User: The target is Immunity protein 50, and the site is a stretch of strands and adjoining loops with both acidic and hydrophobic side chains.

Target sequence: MRITLTALHSDPSSALWVDFRCAFGEGRGQWLGAPPQVAQEHEVELSLEDEFRWQHNLWASAGPEPQMTRDKDGLHITGQLLQVDEDGGAALAIGASIILLSVQGCTRPLPGFISLLARQVSLQPLAL

Starting nanobody: QVQLVESGGGSVQAGGSLRLSCVASGDISSFAAMGWFRQAPGKEREGVAALIIGFGLTYYADSVKGRFTVSLDNAKNTVYLQMNSLKPEDTALYYCAAQDPGSYVDINPGTFQYWGQGTQVTVSA

Predicted complex (target, then binder):
């Protein structure tokens, strides 16, 4: 996923967090690479380490447009949930990207559009 | 070291078919994804098709959707690209690529770590 960094947030006792813009809107995540600078463009792997539970932090969505927003509660993503296996491994499509998730209790027919709230978000920058 | 070897390229007339093969030196079940990319002269390398190994999910570029099919033979450590209804604009050097394990898959060349040498496909009008 291509992103542009818009802000950096560091905690002396913890990791670097970044705000970013992408094709689907805006996000925030923990930066797993060398310290970057605002306005840099990066190709990144987006990971969501949360345990997602139907009707708790993952819900049905009406509309097919991939979206990403951030607020005080975390990272909000709308995308298409393609598949959930019997162990809860799941594939979420957002544009041309697939994010692999842990999902429990999903009872809706798939594929289907969902929205989620993620709080364990990381960004791994890739060599170009 | 992982090695990827493409074969099956060649020259065909428009409307023809080709099947590309990519043999991996390692166990392909250890990758997150494998895919096919192409580069025409004077253009950037672009994603054609990809297969997400653990889920058996496939992606296609809009320009090839319905004409190309990516498939996997685990027993032969081989990924195929079946190309049907070929057009002159499909003329390119075709690359096989593989992505290390992870929680993210994209048909972007920047997310793939291993690349073959490429096989030429030429489609004449």
């Amino acid at each position: 996923m291509r992103i542009t960094l818009t802000a950096l947030h560091s905690d002396p006792s913890s990791a670097l967090w970044v705000d970013f813009r992408c094709a689907f809107g805006e996000g925030r995540g923990q930066w797993l690479g060398a310290p970057p600078q605002v306005a840099q463009e990066h190709e990144v792997e987006l990971s969501l380490e949360d345990e997602f539970r139907w009707q708790h932090n993952l819900w049905a969505s009406a509309g097919p447009e991939p979206q990403m927003t951030r607020d005080k509660d975390g990272l909000h993503i709308t995308g298409q949930l393609l598949q959930v296996d019997e162990d809860g491994g799941a594939a979420l499509a957002i544009g041309a990207s697939i994010i692999l998730l842990s999902v429990q209790g999903c009872t809706r027919p798939l594929p289907g559009f969902i929205s989620l709230l993620a709080r364990q978000v990381s960004l791994q920058p890739l060599a170009l | 070291q992982v090695q990827l070897v493409e074969s099956g390229g060649g020259s065909v007339q428009a409307g023809g078919s080709l099947r590309l093969s990519c043999v991996a030196s390692g166990d392909i079940s250890s990758f997150a994804a494998m895919g096919w990319f192409r580069q025409a002269p004077g253009k950037e390398r672009e994603g054609v098709a990809a297969l997400i190994i653990g889920f058996g999910l496939t992606y296609y570029a809009d320009s090839v959707k319905g004409r190309f099919t990516v498939s996997l033979d685990n027993a032969k450590n081989t990924v195929y690209l079946q190309m049907n209804s070929l057009k002159p604009e499909d003329t390119a050097l075709y690359y096989c690529a593989a992505q290390d394990p992870g929680s993210y898959v994209d048909i972007n060349p920047g997310t793939f770590q291993y690349w073959g040498q490429g096989t030429q496909v030429t489609v004449s009008a």

How should I read the results?

Advisor: Every structure and outcome here is computed, and none is measured. Substitutions are always in the nanobody, and each round builds on the running best.

User: Is Asp106 to Thr with Thr111 to Asp, both in CDR3, an improvement or a regression?

Advisor: The starting design has no reliable pose, so its contacts are unknown. The prediction is a regression. The variant also lacks a clear pose, leaving no contacts to explain why, and the start remains the running best.

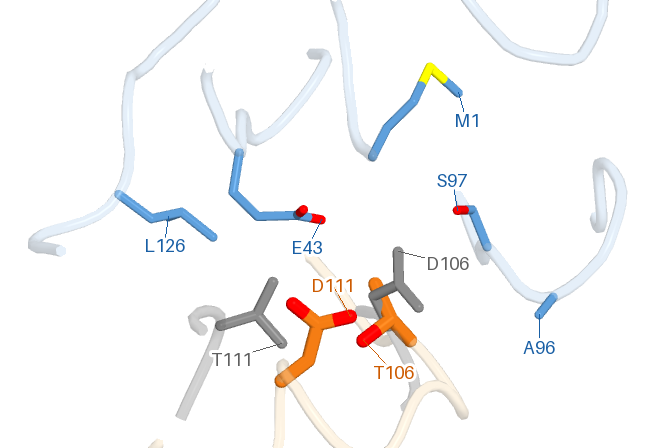
Asp106 to Thr and Thr111 to Asp, with old side chains gray, new ones orange, and target residues including Glu43 and Leu126 blue. Dashes in these pictures mark polar contacts in a single prediction; the description keeps to bonds found in a majority of the models.

User: Does Gly54 to Lys, in CDR2, disrupt association?

Advisor: No, predicted association is greatly promoted, and Lys54 is kept. A defined pose appears, with Lys54 forming a salt bridge to target Asp87. Pairing opposite charges probably helps anchor the loop.

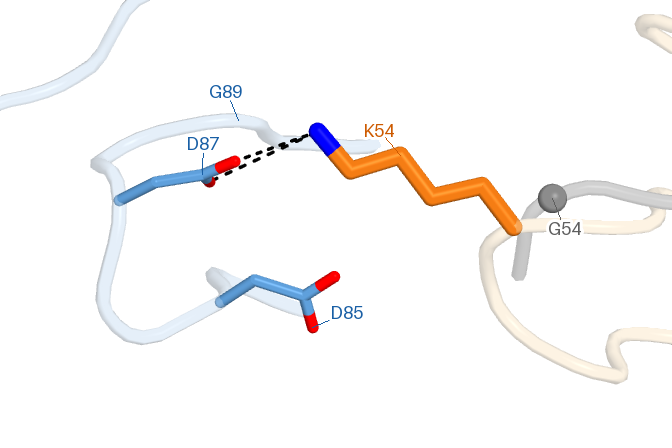
Gly54 to Lys, with target Asp85 and Asp87.

User: What would you expect from Phe55 to Tyr in CDR2 with Gly102 to Arg in CDR3?

Advisor: Phe55 rests on target Gln83, Asp85, Gly89, Ala90, Ala91 and Leu100, while Gly102 grazes that leucine. Expect much weaker binding, so neither is kept. The pose becomes uncertain. Either larger side chain might crowd the interface.

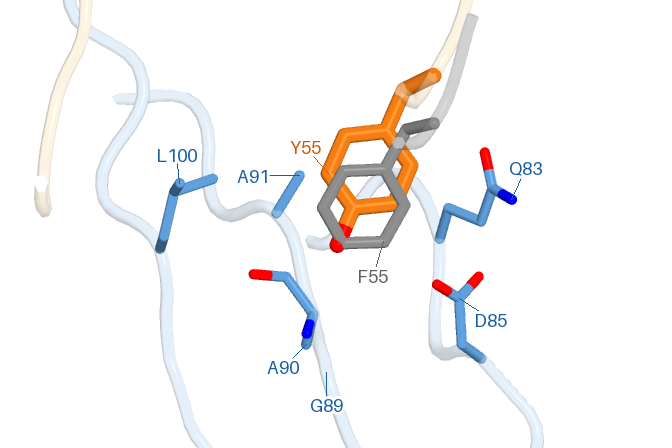
Phe55 to Tyr, with target Gln83, Ala91 and Leu100.

User: Is Ile52 to Leu, in CDR2, a step forward or back?

Advisor: Ile52 sits against target Ile98. The prediction is a large step back, so isoleucine stays. No dependable pose remains. Since both residues are hydrophobic and equal in size, branching probably matters here.

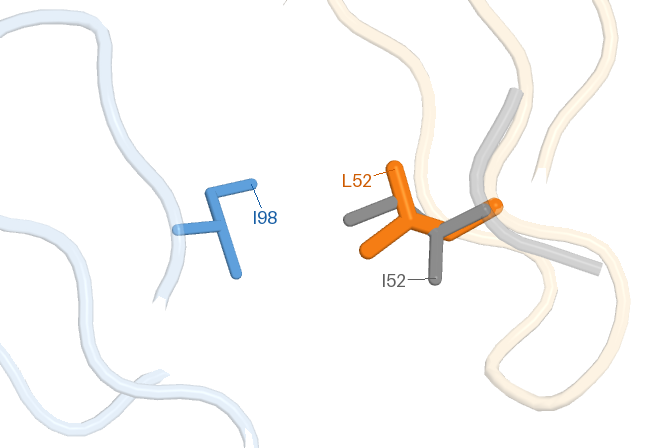
Ile52 to Leu, with target Ile98.

User: Does Asp106 to Glu with Asn108 to Gly, in CDR3, disturb binding?

Advisor: Asp106 hydrogen-bonds to target Ser97 and lies near the similarly charged target Glu43, to which Asn108 hydrogen-bonds. Yes, predicted binding weakens, and the pair is dropped. Glu106 reaches the backbone of target Met1 but stays near Glu43, while Gly108 makes no lasting contact. Losing the old bonds without relieving the repulsion may be the cost.

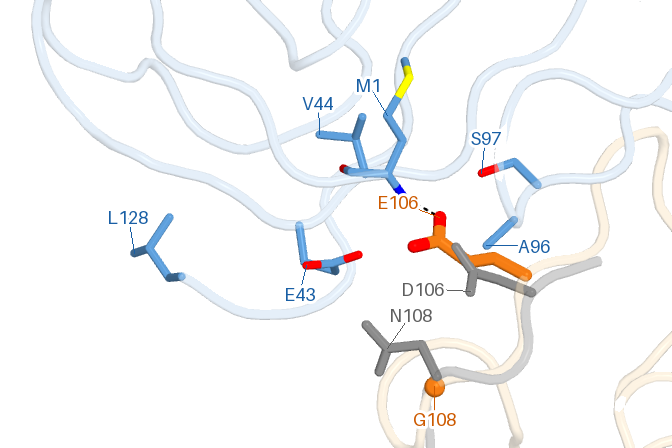
Asp106 to Glu and Asn108 to Gly, with target Met1, Glu43 and Ser97.

User: What should I expect from Ser103 to Arg with Thr111 to Ile, in CDR3?

Advisor: Ser103 hydrogen-bonds to target Ser47 and pairs backbones with target Leu100, while Thr111 touches target Leu126. Expect much stronger binding, making this the running best.

Arg103 keeps the backbone bond and forms a salt bridge with target Glu49. Ile111 lies against target Glu45 and Leu126. Elsewhere, Lys54 gains a bridge to target Asp85, and Asp106 is no longer close to target Glu43. Better charge pairing and packing may both contribute, but neither substitution is tested alone.

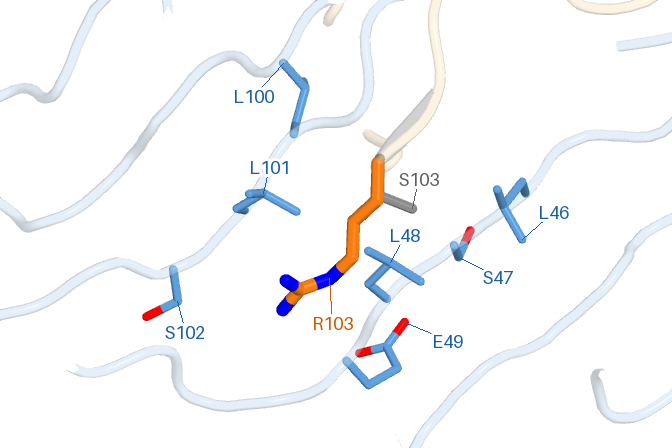
Ser103 to Arg, with target Ser47, Glu49 and Leu100.

User: Is Leu57 to Phe in CDR2 with Gly110 to Tyr in CDR3 an improvement or a regression?

Advisor: Leu57 contacts target Leu82, and Gly110 just brushes target Leu126. A predicted regression, so both are discarded. Phe57 adds contact with target Gln83, and Tyr110 covers target Leu126 and Leu128. These added contacts do not explain the loss.

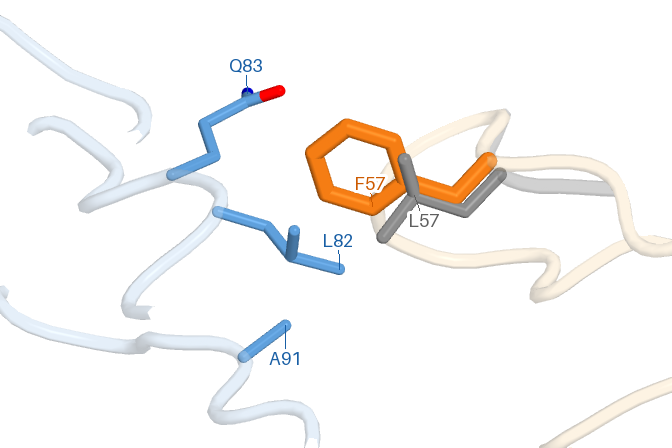
Leu57 to Phe, with target Leu82 and Gln83.

User: Does Phe55 to Leu with Val105 to Ser disrupt association?

Advisor: Phe55 covers its patch around target Ala91, and Val105, in CDR3, pairs backbones with target Ile98. Yes, modelled association suffers, and the running best stands.

Leu55 makes a backbone hydrogen bond to target Gln83 but leaves target Leu100, which binder Ile52 now touches. Ser105 keeps the backbone pairing. Lys54 loses its salt bridges, which may explain the decline, as may serine's lower preference for strand geometry.

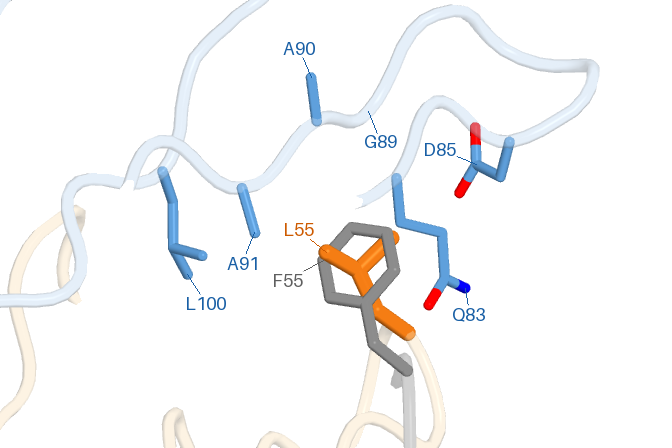
Phe55 to Leu, with target Gln83, Asp85 and Leu100.

User: What would you expect from Lys54 to His with Phe55 to Thr?

Advisor: Lys54 bridges target Asp85 and Asp87, beside the patch under Phe55. Expect far weaker binding, and neither carries forward. The nanobody can no longer be placed reliably. Histidine is mostly neutral and threonine is small, so charge pairing and packing plausibly suffer together.

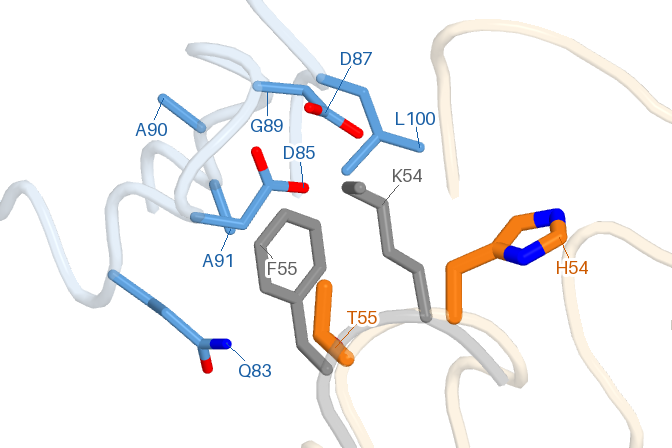
Lys54 to His and Phe55 to Thr, with target Asp85, Asp87 and Ala91.

User: Is Gly102 to Tyr a gain or a loss?

Advisor: Gly102 only skims target Leu100. A large predicted loss, so glycine stays. Tyr102 presses on target Glu45, and other contacts shift: binder Tyr59 bonds to the backbone of target Ser97, while Asn108 and the negative Asp106 approach target Glu43. The ring may displace the loop, restoring that repulsion.

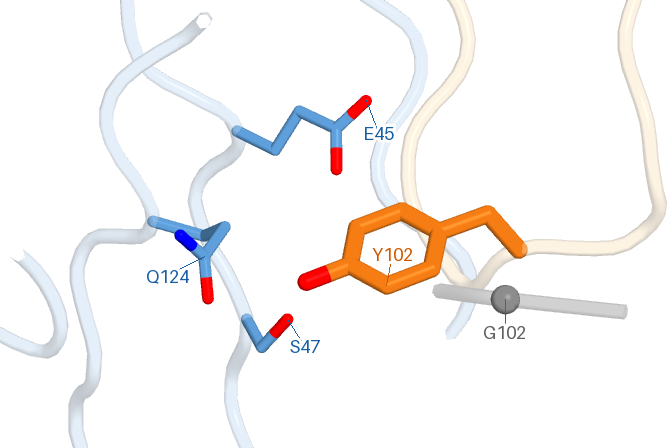
Gly102 to Tyr, with target Glu45, Ser47 and Gln124.

User: Does Gly102 to Val with Arg103 to Met disrupt association?

Advisor: Gly102 has little contact, while Arg103 bridges target Glu49 and pairs backbones with target Leu100. Yes, predicted association falls sharply, and both are rejected. Val102 meets target Glu45. Met103 retains the backbone bond and rests on target Ser47 and Leu100, without the bridge. Given the tyrosine result, bulk at position 102 is a likely cause, though methionine may contribute.

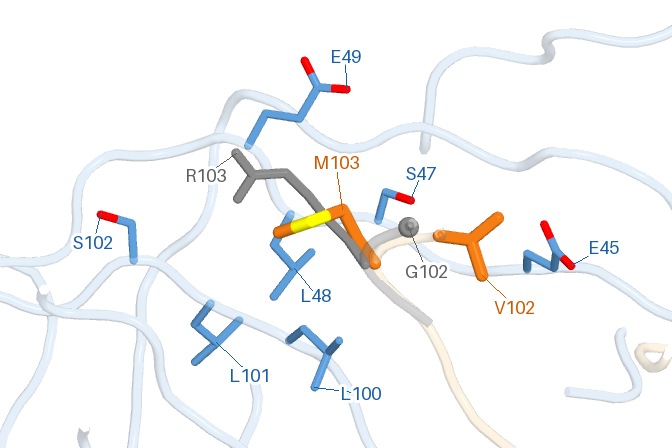
Gly102 to Val and Arg103 to Met, with target Glu45, Glu49 and Leu100.

User: What should I expect from Phe55 to Leu with Tyr104 to Phe?

Advisor: Phe55 occupies its usual patch. Tyr104, in CDR3, nestles among target Met1, Glu45, Leu46, Ser97 and Ile99, hydrogen-bonding to Ser97 and the Met1 backbone. Expect weaker binding, leaving the running best unchanged.

Phe104 preserves the packing but loses those bonds. Leu55 again bonds to target Gln83 and cedes target Leu100 to Ile52. The missing hydroxyl is a plausible cause, although it is not isolated.

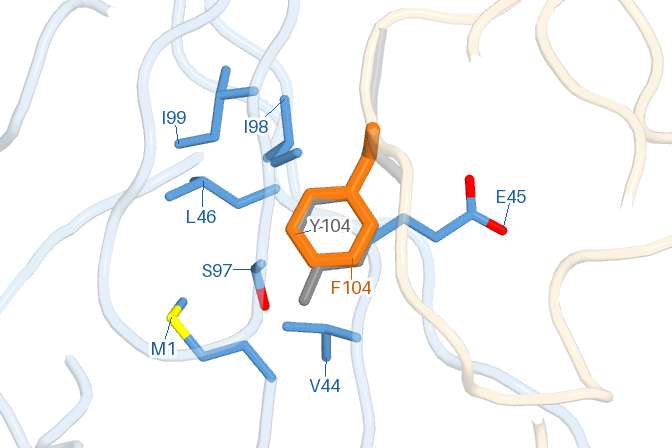
Tyr104 to Phe, with target Met1, Glu45 and Ser97.

User: Is Leu57 to Ile with Gln99 to Arg an improvement or a regression?

Advisor: Leu57 leans on target Leu82, and Gln99, in CDR3, scarcely reaches target Glu45. A predicted improvement, and both carry forward. Ile57 touches target Leu82 and Gln83, and Arg99 forms a salt bridge with target Glu45, although Lys54 loses its bridge to target Asp85. The new charge pair, the isoleucine's fit or both could be responsible.

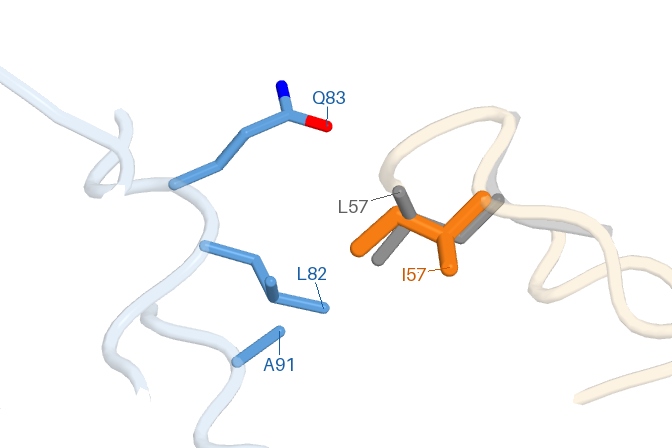
Leu57 to Ile, with target Leu82 and Gln83.

User: On this new background, does Phe55 to Leu with Val105 to Ser disturb binding?

Advisor: Phe55 still covers the patch around target Ala91, and Val105 still pairs with target Ile98. Yes, computed binding weakens again, and the pair is set aside. Leu55 bonds to target Gln83 but loses target Gly89 and Leu100, while Ser105 holds the backbone pairing. Lys54 stops packing against target Asp85, and Tyr104 against target Met1, suggesting a looser interface.

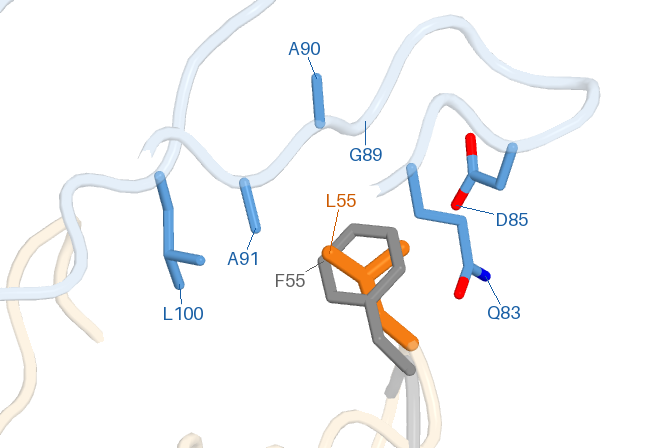
Phe55 to Leu, with target Gln83, Gly89 and Leu100.

User: What would you expect from Phe55 to Leu with Ile107 to Leu?

Advisor: Phe55 has the same contacts, and Ile107, in CDR3, has no persistent partner on the target. Expect stronger binding, and this becomes the running best.

Leu55 makes its backbone bond to target Gln83 and rests on target Asp85, Ala90 and Ala91. Ile52 gains target Leu100, while Lys54 loses its packing on target Asp85. Leu107 still has no steady partner. Similar shifts accompany the losing Leu55 variants, so contacts do not explain the gain. Leu107 might act through loop shape.

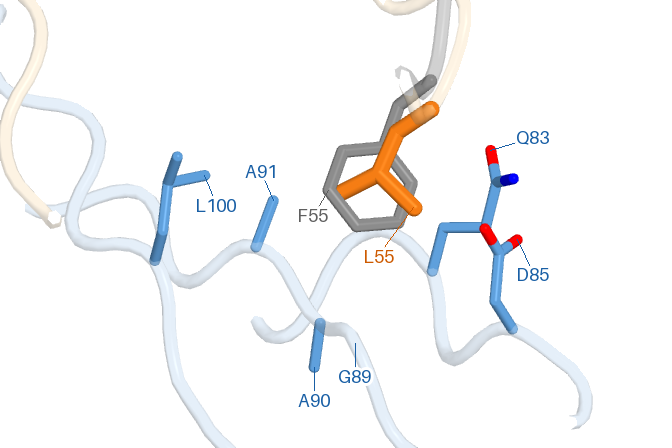
Phe55 to Leu, with target Asp85, Ala90 and Ala91.

User: Is Arg103 to Leu a step forward or back?

Advisor: Arg103 bridges target Glu49 and bonds to the backbone of target Leu100. Neither: predicted binding is on par, and arginine stays. Leu103 keeps the backbone bond and lies against target Ser47 and Leu100. The salt bridge therefore seems dispensable, perhaps because packing compensates.

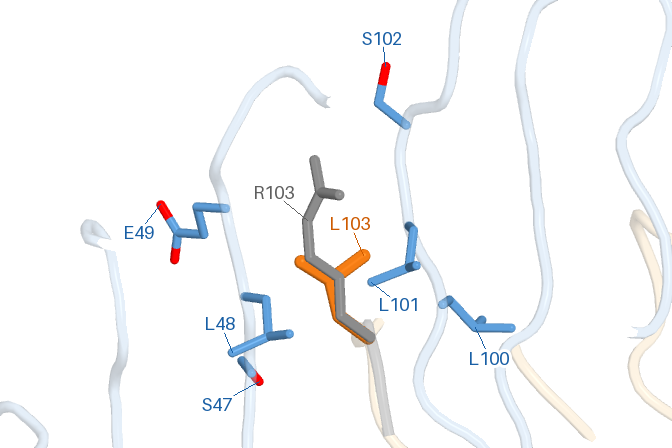
Arg103 to Leu, with target Ser47, Glu49 and Leu100.

User: Does Val105 to Ile disrupt association?

Advisor: Val105 pairs backbones with target Ile98. No, predicted association is about the same, and valine stays. Ile105 preserves the pairing, though binder Tyr59 loses its contacts with target Ala96. Both side chains are beta-branched and probably suit a strand similarly.

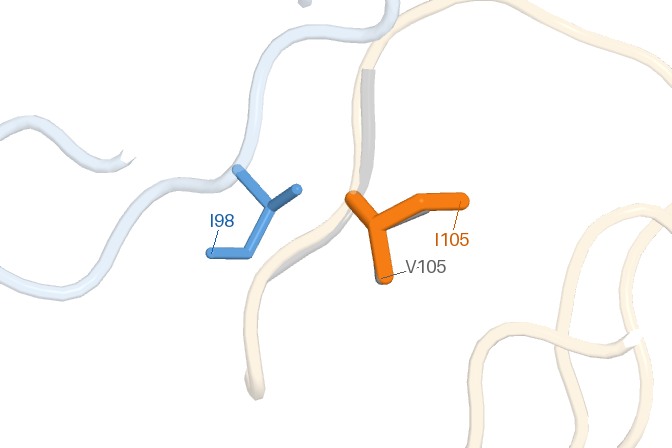
Val105 to Ile, with target Ile98.

User: Which design is best overall?

Advisor: The one carrying Lys54, Leu55, Ile57, Arg99, Arg103, Leu107 and Ile111. It has a confidently modelled interface and is predicted to bind far better than the start.

Final sequence: QVQLVESGGGSVQAGGSLRLSCVASGDISSFAAMGWFRQAPGKEREGVAALIIKLGITYYADSVKGRFTVSLDNAKNTVYLQMNSLKPEDTALYYCAARDPGRYVDLNPGIFQYWGQGTQVTVSA

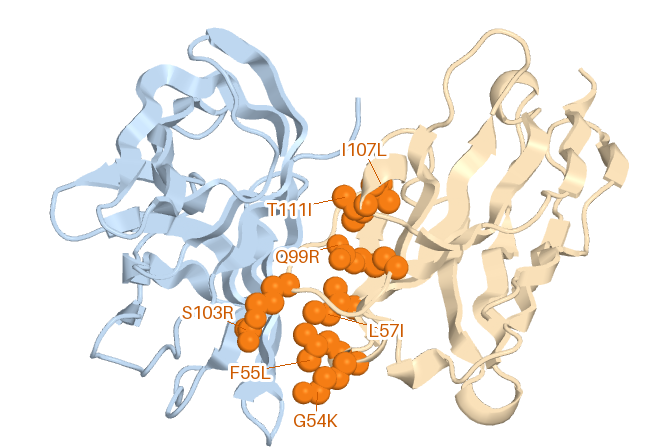
The whole final complex, with the target pale blue, the binder pale orange and side chains that differ from the start as orange spheres.

User: What does this target want from a binder?

Advisor: The predictions favor positive charges facing its acids: Lys54 at target Asp87 and, less certainly, Arg99 at target Glu45. They also favor hydrophobic CDR2 packing, with Ile52 on target Ile98 and Leu100, Leu or Phe at 55 over target Ala90 and Ala91, and Ile57 on target Leu82.

In CDR3, the favored designs pair backbones with target Leu100 and Ile98, using Arg or Leu at 103 and Val or Ile at 105. They keep Tyr104, whose ring packs and whose hydroxyl can hydrogen-bond, and place Ile111 against target Leu126.

The predictions argue against leucine at 52 and against enlarging Gly102. With less certainty, because these come in pairs, they disfavor Tyr or Thr at 55, His54, Phe104, Ser105, and aromatic rings at 57 and 110.